# Fitting a nanobody to a bacterial lysozyme inhibitor

The surface this nanobody covers is made mostly of beta strands, with alanines and larger hydrophobic side chains lying alongside a few charged ones. It belongs to the membrane-bound lysozyme inhibitor of c-type lysozyme from Wenxinia marina. All structures and binding outcomes here are computed predictions, not measurements.

Target sequence: MMPRIMVTGAACLAATAAAADADMRRIDYTCDRGALIEAAYFDVDGEPEAVALTLEGRLIGLFAENTGAQVRYGWPSDGSNYVWLIEGGAAQLLWSNGAEQSESVLLQECLPE

Starting nanobody: QVQLQESGGGLVQAGGSLRLSCKASGILSDMTVLTWYRQAPGKERELVALILAESLRLTVDSVKGRFTISRDNVQNTVYLEMNNLKPEDTAVYYCNAVDLGSGEEYWGQGTQVTVSS

Computed backbone of the complex, before any changes:
């Protein structure tokens, strides 16, 4: 689109500053068989950075691993850990076994409430 | 009821260091996310660092390598170690706790950090 010349240097004290902030979005999921996951997503500059999940009364933290159209959260090590995979608005909880280099599905069809 | 109290702010010269503390006066659940925010005059409150789960730590790019978040579960305290401070770090720093299970959120009253050039 053709840009219009607009002199908008007027907002010396904007009510809303355009700042590069992390924000937290809380989404509750219901997974297969009724399992519940509460998630908090932390984005910085509009990019996924981390997620906190509740699982069995514990808090699990995972880092974003940007891989194109999917959003995958994991732990950067060659050990074993959880993976939270989001695809088309639905999520899955996986277990990554570093020793076997395999992933097992723990929960699937996790949909936002 | 949980109350959060920040301390350790003050006036420091550029290049200096401070350690902020956030002490909780009640019981925080194992599903609590602990975060440091800051607010400079005329700006919106912004995330600085967070700690969740056992060892997941996140610091924003503007302070990466200079600030470190940590927690002491025995003392029920979260720390923000700030090194190589710059005038642009001048702000009120706030501690925040959110229990993901209950949705309960708590804020401290803040501690002023002023970095002179």

Numbering runs sequentially along each chain, without an antibody scheme. Each design is made from the best sequence so far, called the parent sequence, and compared with it.

## Around the CDR1 and CDR2 loops

The binder's Leu50 rests on target Phe42, and its Leu58 on target Glu49. Where does L50Y/L58R land relative to the starting sequence? Below it in predicted binding, with no reliable placement on the target. Arginine looks like a natural partner for glutamate, but tyrosine may crowd Phe42, and the two effects cannot be separated.

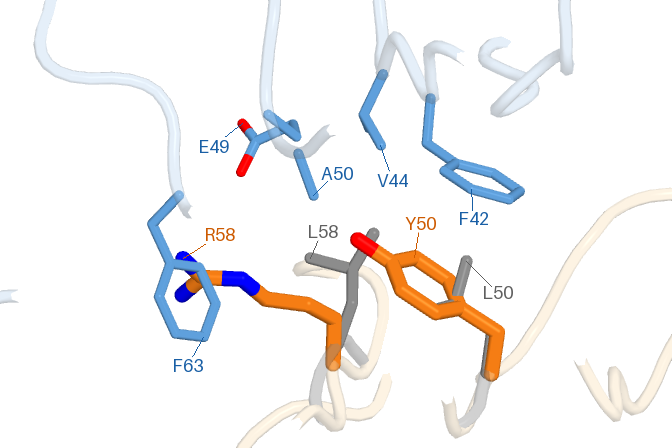
L50Y/L58R is overlaid on the parent pose, with old side chains gray, new ones orange and target residues, including Phe42 and Glu49, blue. The close-ups each come from a single predicted structure, whose polar contacts are dashed; the text follows the consensus of the predictions, so the two can differ.

The binder's Asp30 only grazes target Gly57 and Leu59. Is D30E worth pursuing? Not for binding, which is predicted to be about the same, so the parent sequence stays. The longer acid still just brushes Leu59, suggesting a peripheral position.

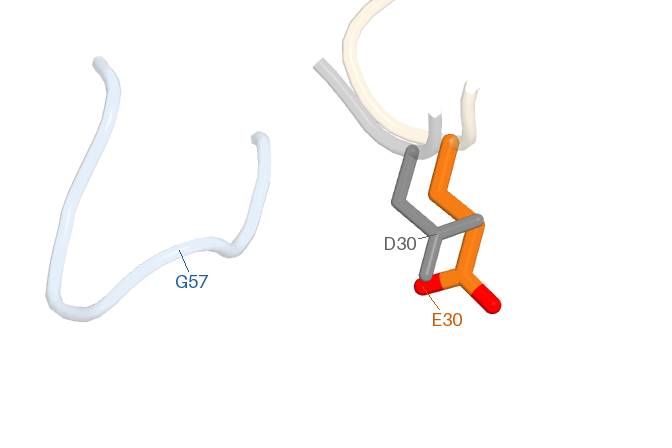
D30E is shown beside target Gly57.

Binder residues Val33 and Leu50 both lean against target Phe42. Does V33Q/L50A outperform the parent sequence? No, it is predicted to underperform, and its docking is uncertain. A polar glutamine and a short alanine probably make a poorer cover for the aromatic ring, though either could be responsible.

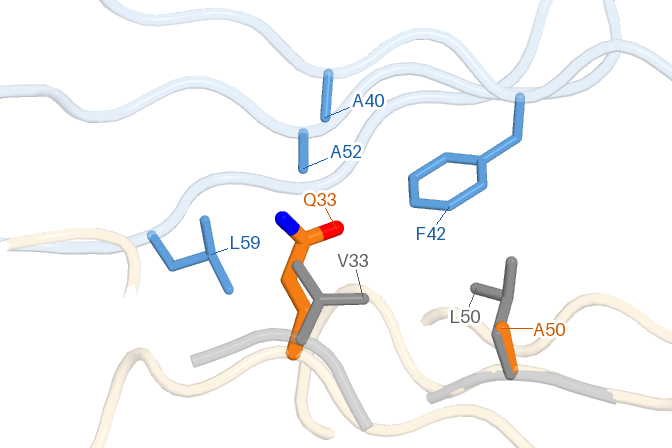
V33Q/L50A is overlaid on the parent pose near target Phe42 and Ala52.

The binder's Ser55 makes glancing contact with target Trp75. Does S55L improve or worsen binding? It worsens it in the prediction. Leucine beside tryptophan sounds attractive, but no dependable complex emerges, and the contacts do not explain the loss.

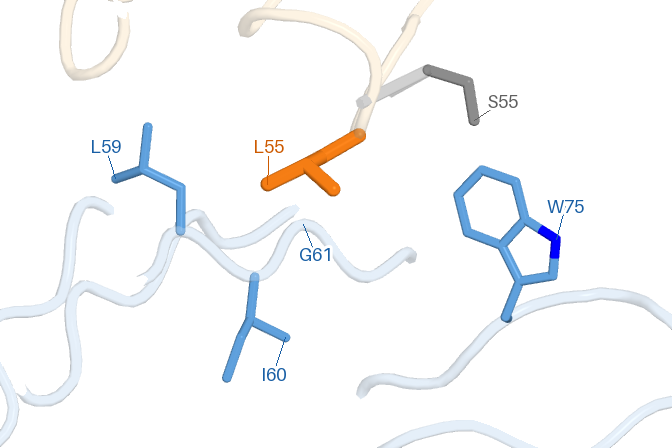
S55L is shown with target Ile60, Gly61 and Trp75.

What would you expect from D30W, which puts a large ring where the binder's aspartate skims target Gly57 and Leu59? Probably weaker binding, says the model, which finds no convincing arrangement. Since glutamate is tolerated here, bulk may be the difficulty.

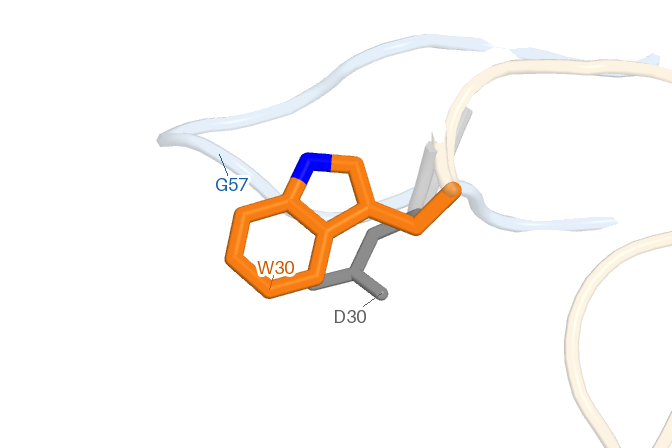
D30W is shown beside target Gly57.

## The target surface around Thr54 and Arg26

The binder's Met31 lies against target Thr54, Gly57 and Arg58. In CDR3, its Leu100 covers target Ala40, Ala52, Thr54 and Leu59 and makes a backbone hydrogen bond to Arg26. Where does M31F/L100V land relative to the parent sequence? Far above it in predicted binding, and it becomes the new parent sequence.

Phe31 keeps the methionine's partners. Val100 keeps the hydrogen bond and trades target Ala52 for Glu38 and Ala39, while the binder's Gly101 gains its own backbone bond to Arg26. A rigid ring and a compact, branched valine may seat the loops better on the strands, but neither mutation can take the credit alone.

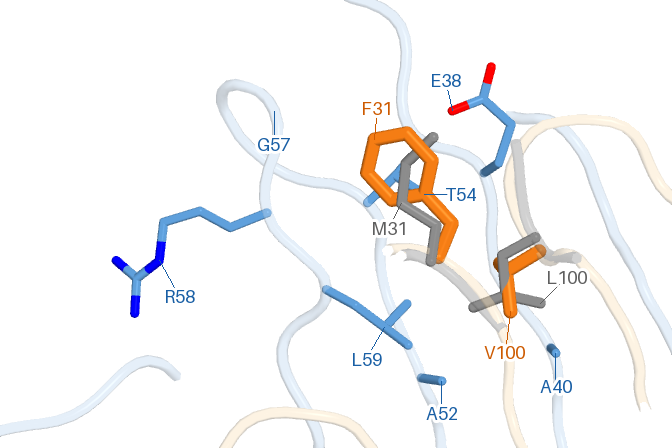
M31F/L100V is shown near target Glu38, Thr54 and Arg58, with the old binder overlaid on the new pose.

The binder's Arg57 lightly touches target Phe63, while its Val100 sits among target Ala40, Thr54 and Leu59. Is R57V/V100H worth pursuing? No, it is predicted to bind far worse, with no settled placement. Histidine may be too large and polar for the valine's site, although losing the arginine could also matter.

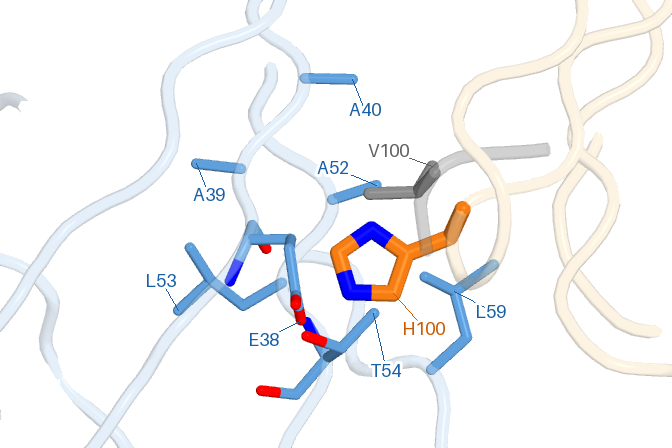
V100H is overlaid on the parent pose among target Ala40, Thr54 and Leu59.

Binder residues Asp99 and Gly103 both sit at the fringe of target Arg26. Does D99N/G103D, which moves a negative charge along the loop, outperform the parent sequence? No, its predicted binding falls far short. The modelled complex is too uncertain to show which mutation does the damage.

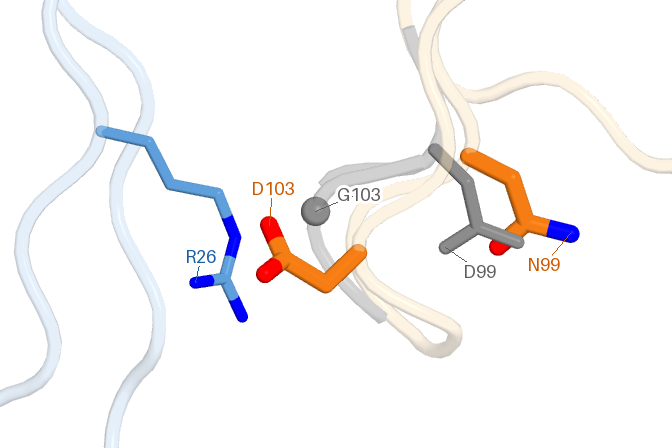
D99N/G103D is overlaid on the parent pose beside target Arg26.

Does G103D alone, replacing that glycine near target Arg26, improve or worsen binding? It worsens predicted binding, even though Asp103 now presses against Arg26 and forms a salt bridge. Losing glycine's backbone freedom may cost more than the charge pair returns. The drop is smaller than with both mutations, which suggests that D99N does harm too.

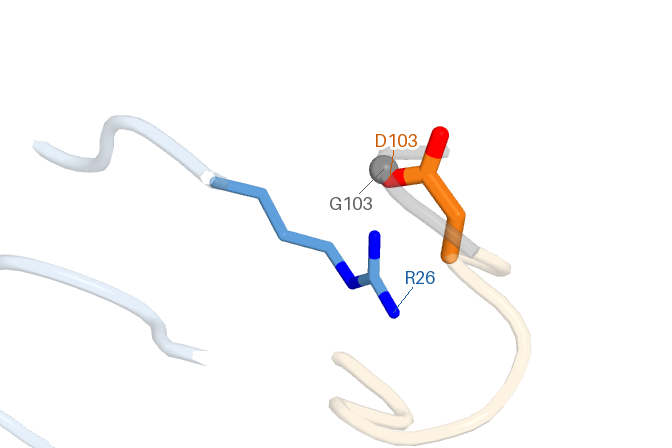
G103D is shown beside target Arg26.

What would you expect from G103W, which replaces the same lightly contacting glycine with the largest side chain? Much weaker binding, according to the prediction. Trp103 reaches target Met24, Arg26 and Ala40, but the nanobody shifts. Its Leu58 picks up target Glu49, while its Val100 loses target Glu38, Ala39 and Ala40. The new contacts apparently displace more valuable ones.

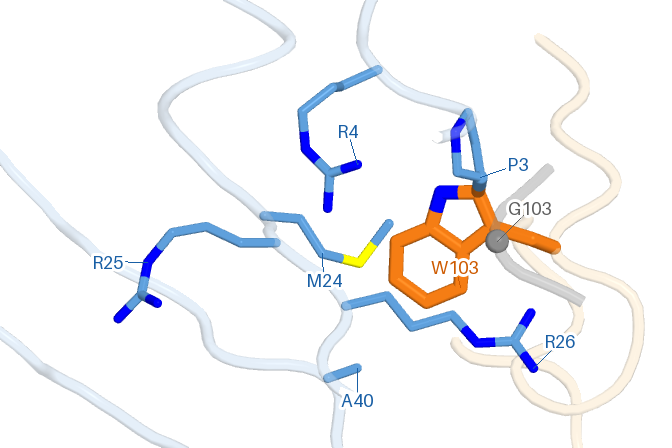
G103W is shown with target Met24, Arg26 and Ala40.

D99E lengthens a binder side chain that scarcely meets target Arg26, keeping its charge. Where does this design land? Far below the parent sequence in predicted binding, without a trustworthy pose. Target contacts do not explain this; the aspartate's exact geometry may help shape CDR3.

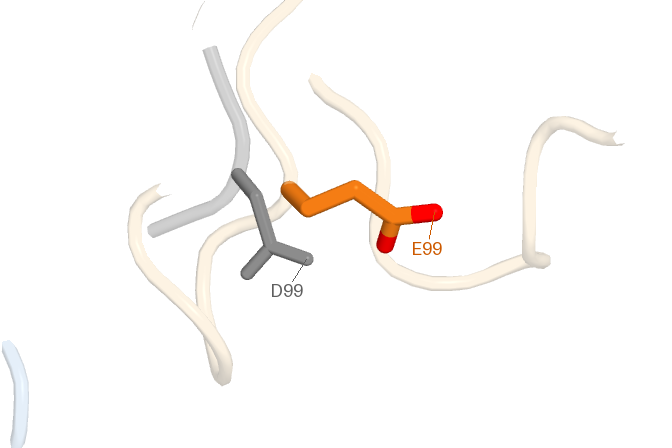
D99E is shown with no target residue close enough to draw.

G103R puts a long, positive side chain where the binder's glycine skirts target Arg26. Is it worth pursuing? No, computed binding is far worse and the placement is unresolved. Repulsion may contribute, but acidic, aromatic and basic replacements all lose, pointing to a need for glycine itself.

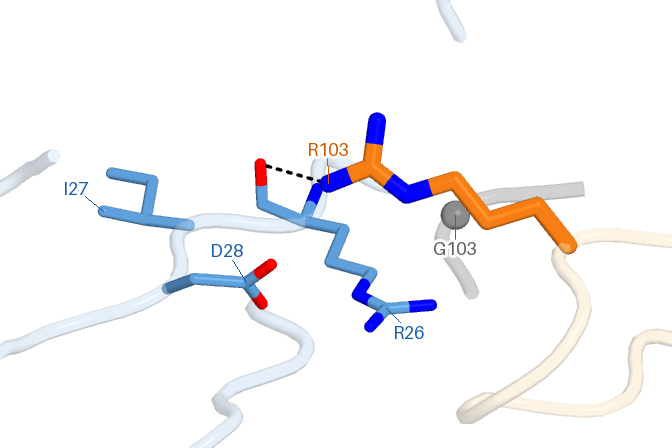
G103R is shown with target Arg26, Ile27 and Asp28.

The binder's Val100 nestles against target Glu38, Ala39, Ala40, Thr54 and Leu59. Does V100N outperform the parent sequence? No, it is predicted to underperform badly, with no clear binding mode. Asparagine is close to valine in size, so the likely cost is burying a polar amide against a largely nonpolar patch.

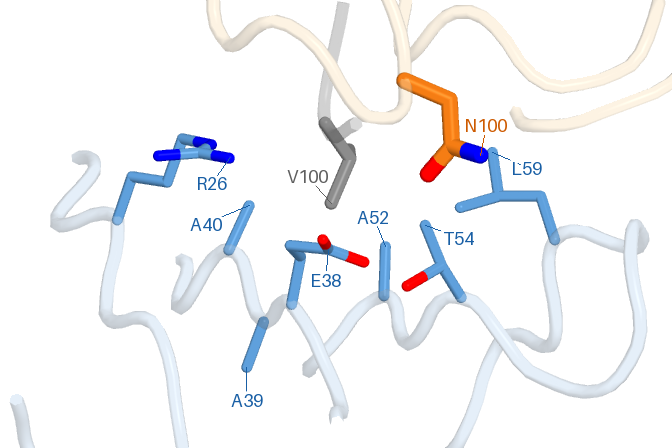
V100N is overlaid on the parent pose near target Ala40, Thr54 and Leu59.

## Across the strands, from target Met24 to Leu59

The binder's Phe31 covers target Thr54, Gly57 and Arg58, and its Val33 meets target Phe42. Does F31Y/V33F improve or worsen binding? It greatly worsens it in the model, leaving no credible docking. Both mutations add bulk at existing contacts, so crowding at either is plausible.

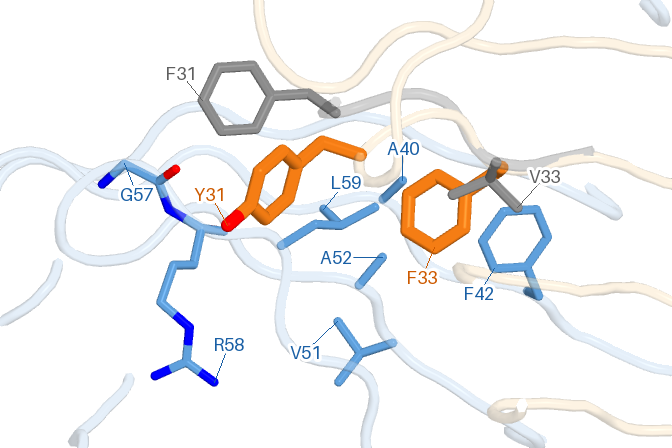
F31Y/V33F is overlaid on the parent pose near target Phe42, Gly57 and Arg58.

Binder residues Thr32 and Ala53 each brush target Leu59. What would you expect T32S/A53N to do to binding? Probably nothing, the prediction says, and the parent sequence is kept. Ser32 still grazes Leu59 and Asn53 finds no steady partner. The binder's Val100 gains contact with target Ala52, without evident benefit.

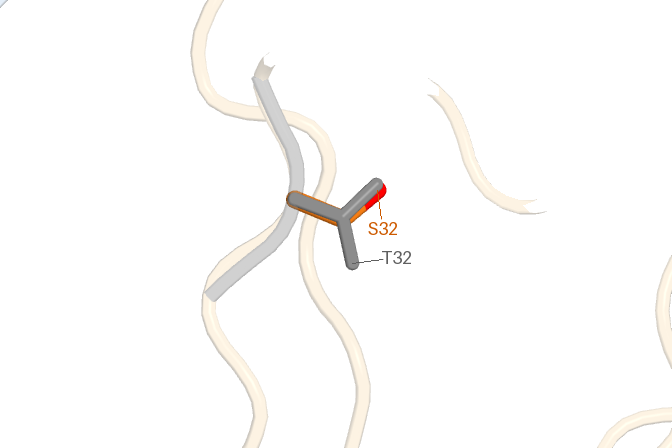
T32S is shown with no target residue near enough to appear.

The binder's Val98 rests on target Met24, and its Gly101 backbone bonds to target Arg26. Where does V98F/G101S land? Above the parent sequence in predicted binding, so both mutations are carried forward. The nanobody shifts, with Phe98 spanning target Met24, Arg26 and Ala40 and Ser101 retaining the hydrogen bond. The ring's broader coverage is a plausible reason, though the serine's share is unknown.

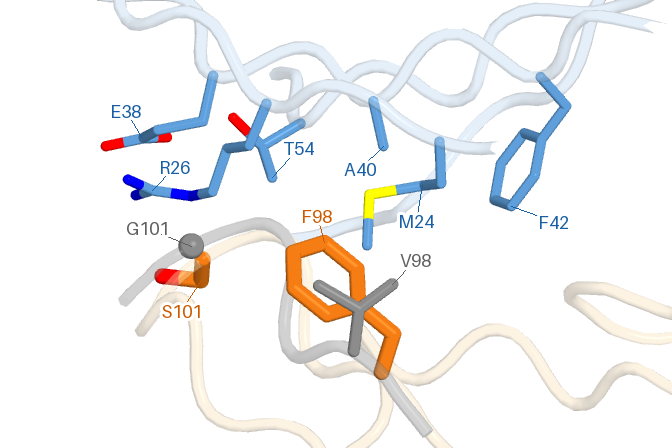
V98F/G101S is shown with target Met24, Arg26 and Ala40.

In this parent sequence, the binder's Leu52 lies on target Leu59 and Gly61. Is L52I worth pursuing? Yes, it is predicted to bind better, and it becomes the parent sequence. Ile52 keeps both contacts and adds target Phe42 and Ala52. Branching closer to the backbone seems to fit the same volume more snugly into this hydrophobic patch.

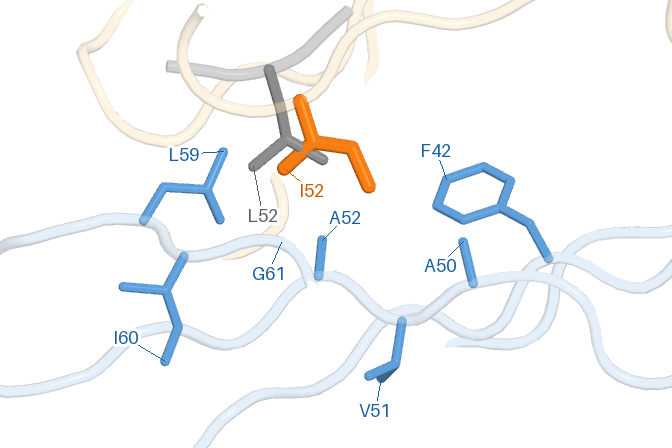
L52I is shown among target Phe42, Ala52, Leu59 and Gly61.

The binder's Asp30 now just skims target Leu59. Does D30I outperform the parent sequence? No, they are predicted to perform alike, and aspartate stays. Ile30 only brushes target Gly57 and Leu59, so charge seems unimportant at this edge.

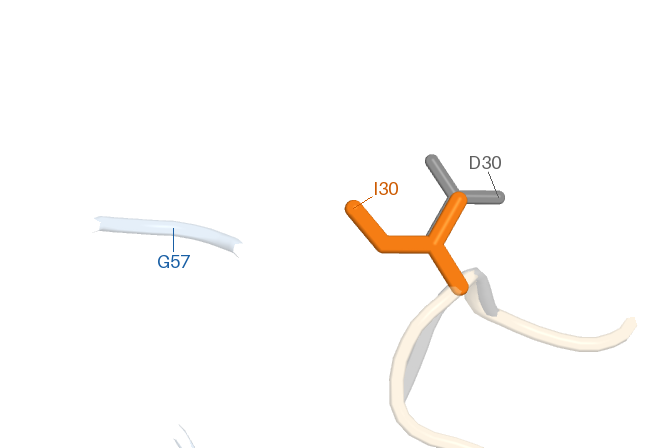
D30I is shown beside target Gly57, with the old binder overlaid on the new pose.

The binder's Ile52 touches target Phe42, Ala52, Leu59 and Gly61. Does trimming it with I52V improve or worsen binding? Neither; the prediction looks neutral, and isoleucine is retained. Val52 loses Phe42 but keeps the others, suggesting that early branching and contact with Ala52 matter more than reaching the ring.

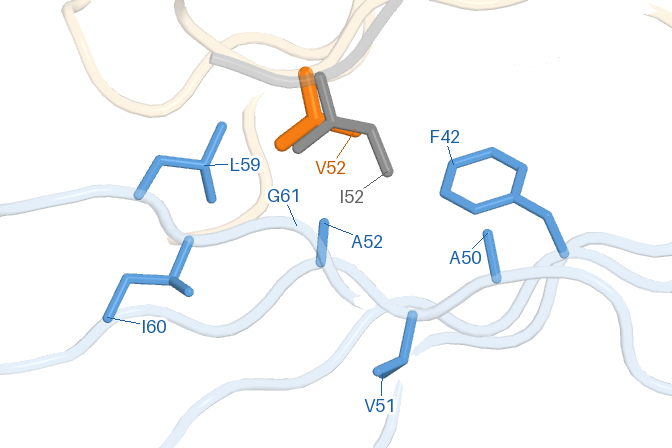
I52V is shown among target Phe42, Ala52, Leu59 and Gly61.

## The whole interface

The best design carries M31F/L52I/V98F/L100V/G101S. It is predicted to bind far better than the starting nanobody, and its interface is modelled with confidence.

Final sequence: QVQLQESGGGLVQAGGSLRLSCKASGILSDFTVLTWYRQAPGKERELVALIIAESLRLTVDSVKGRFTISRDNVQNTVYLEMNNLKPEDTAVYYCNAFDVSSGEEYWGQGTQVTVSS

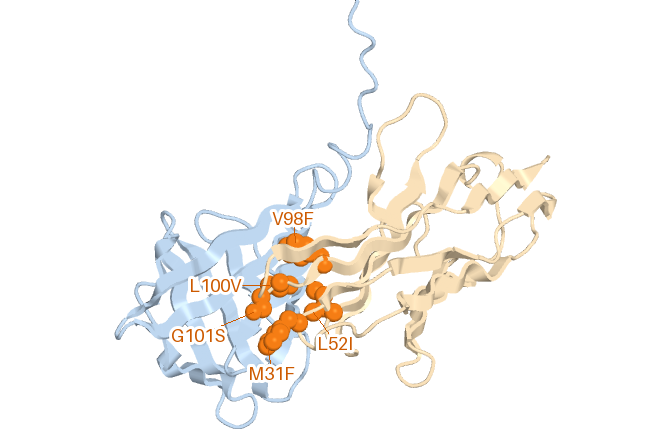
The final complex shows the target in pale blue and the binder in pale orange, with side chains that differ from the start as orange spheres.

The predictions favor a closely fitted hydrophobic cover for the target's strands. On the binder, that means phenylalanine at 31 against target Thr54, Gly57 and Arg58, phenylalanine at 98 over target Met24, Arg26 and Ala40, and compact valine at 100, although each arrives with a second mutation. Position 52 suits isoleucine or valine, and the backbone at 100 and 101 hydrogen bonds to target Arg26.

The favored design also keeps its aliphatic supports: Val33 and Leu50 on target Phe42, Leu56 on target Gly61 through Phe63 and Trp75, Leu58 on target Glu49, and framework Val60 on target Val44. The binder's Glu105 sits near the like-charged target Asp21, a pairing whose effect is untested.

The predictions argue for leaving the binder's Asp99 and Gly103 alone, however little they touch. They disfavor polar residues at binder position 100, tryptophan at 30, leucine at 55, and the paired mutations that alter 33 or 50. On this surface, an added contact, even a salt bridge, can come with weaker predicted binding, so judge it by the fit of the whole loop.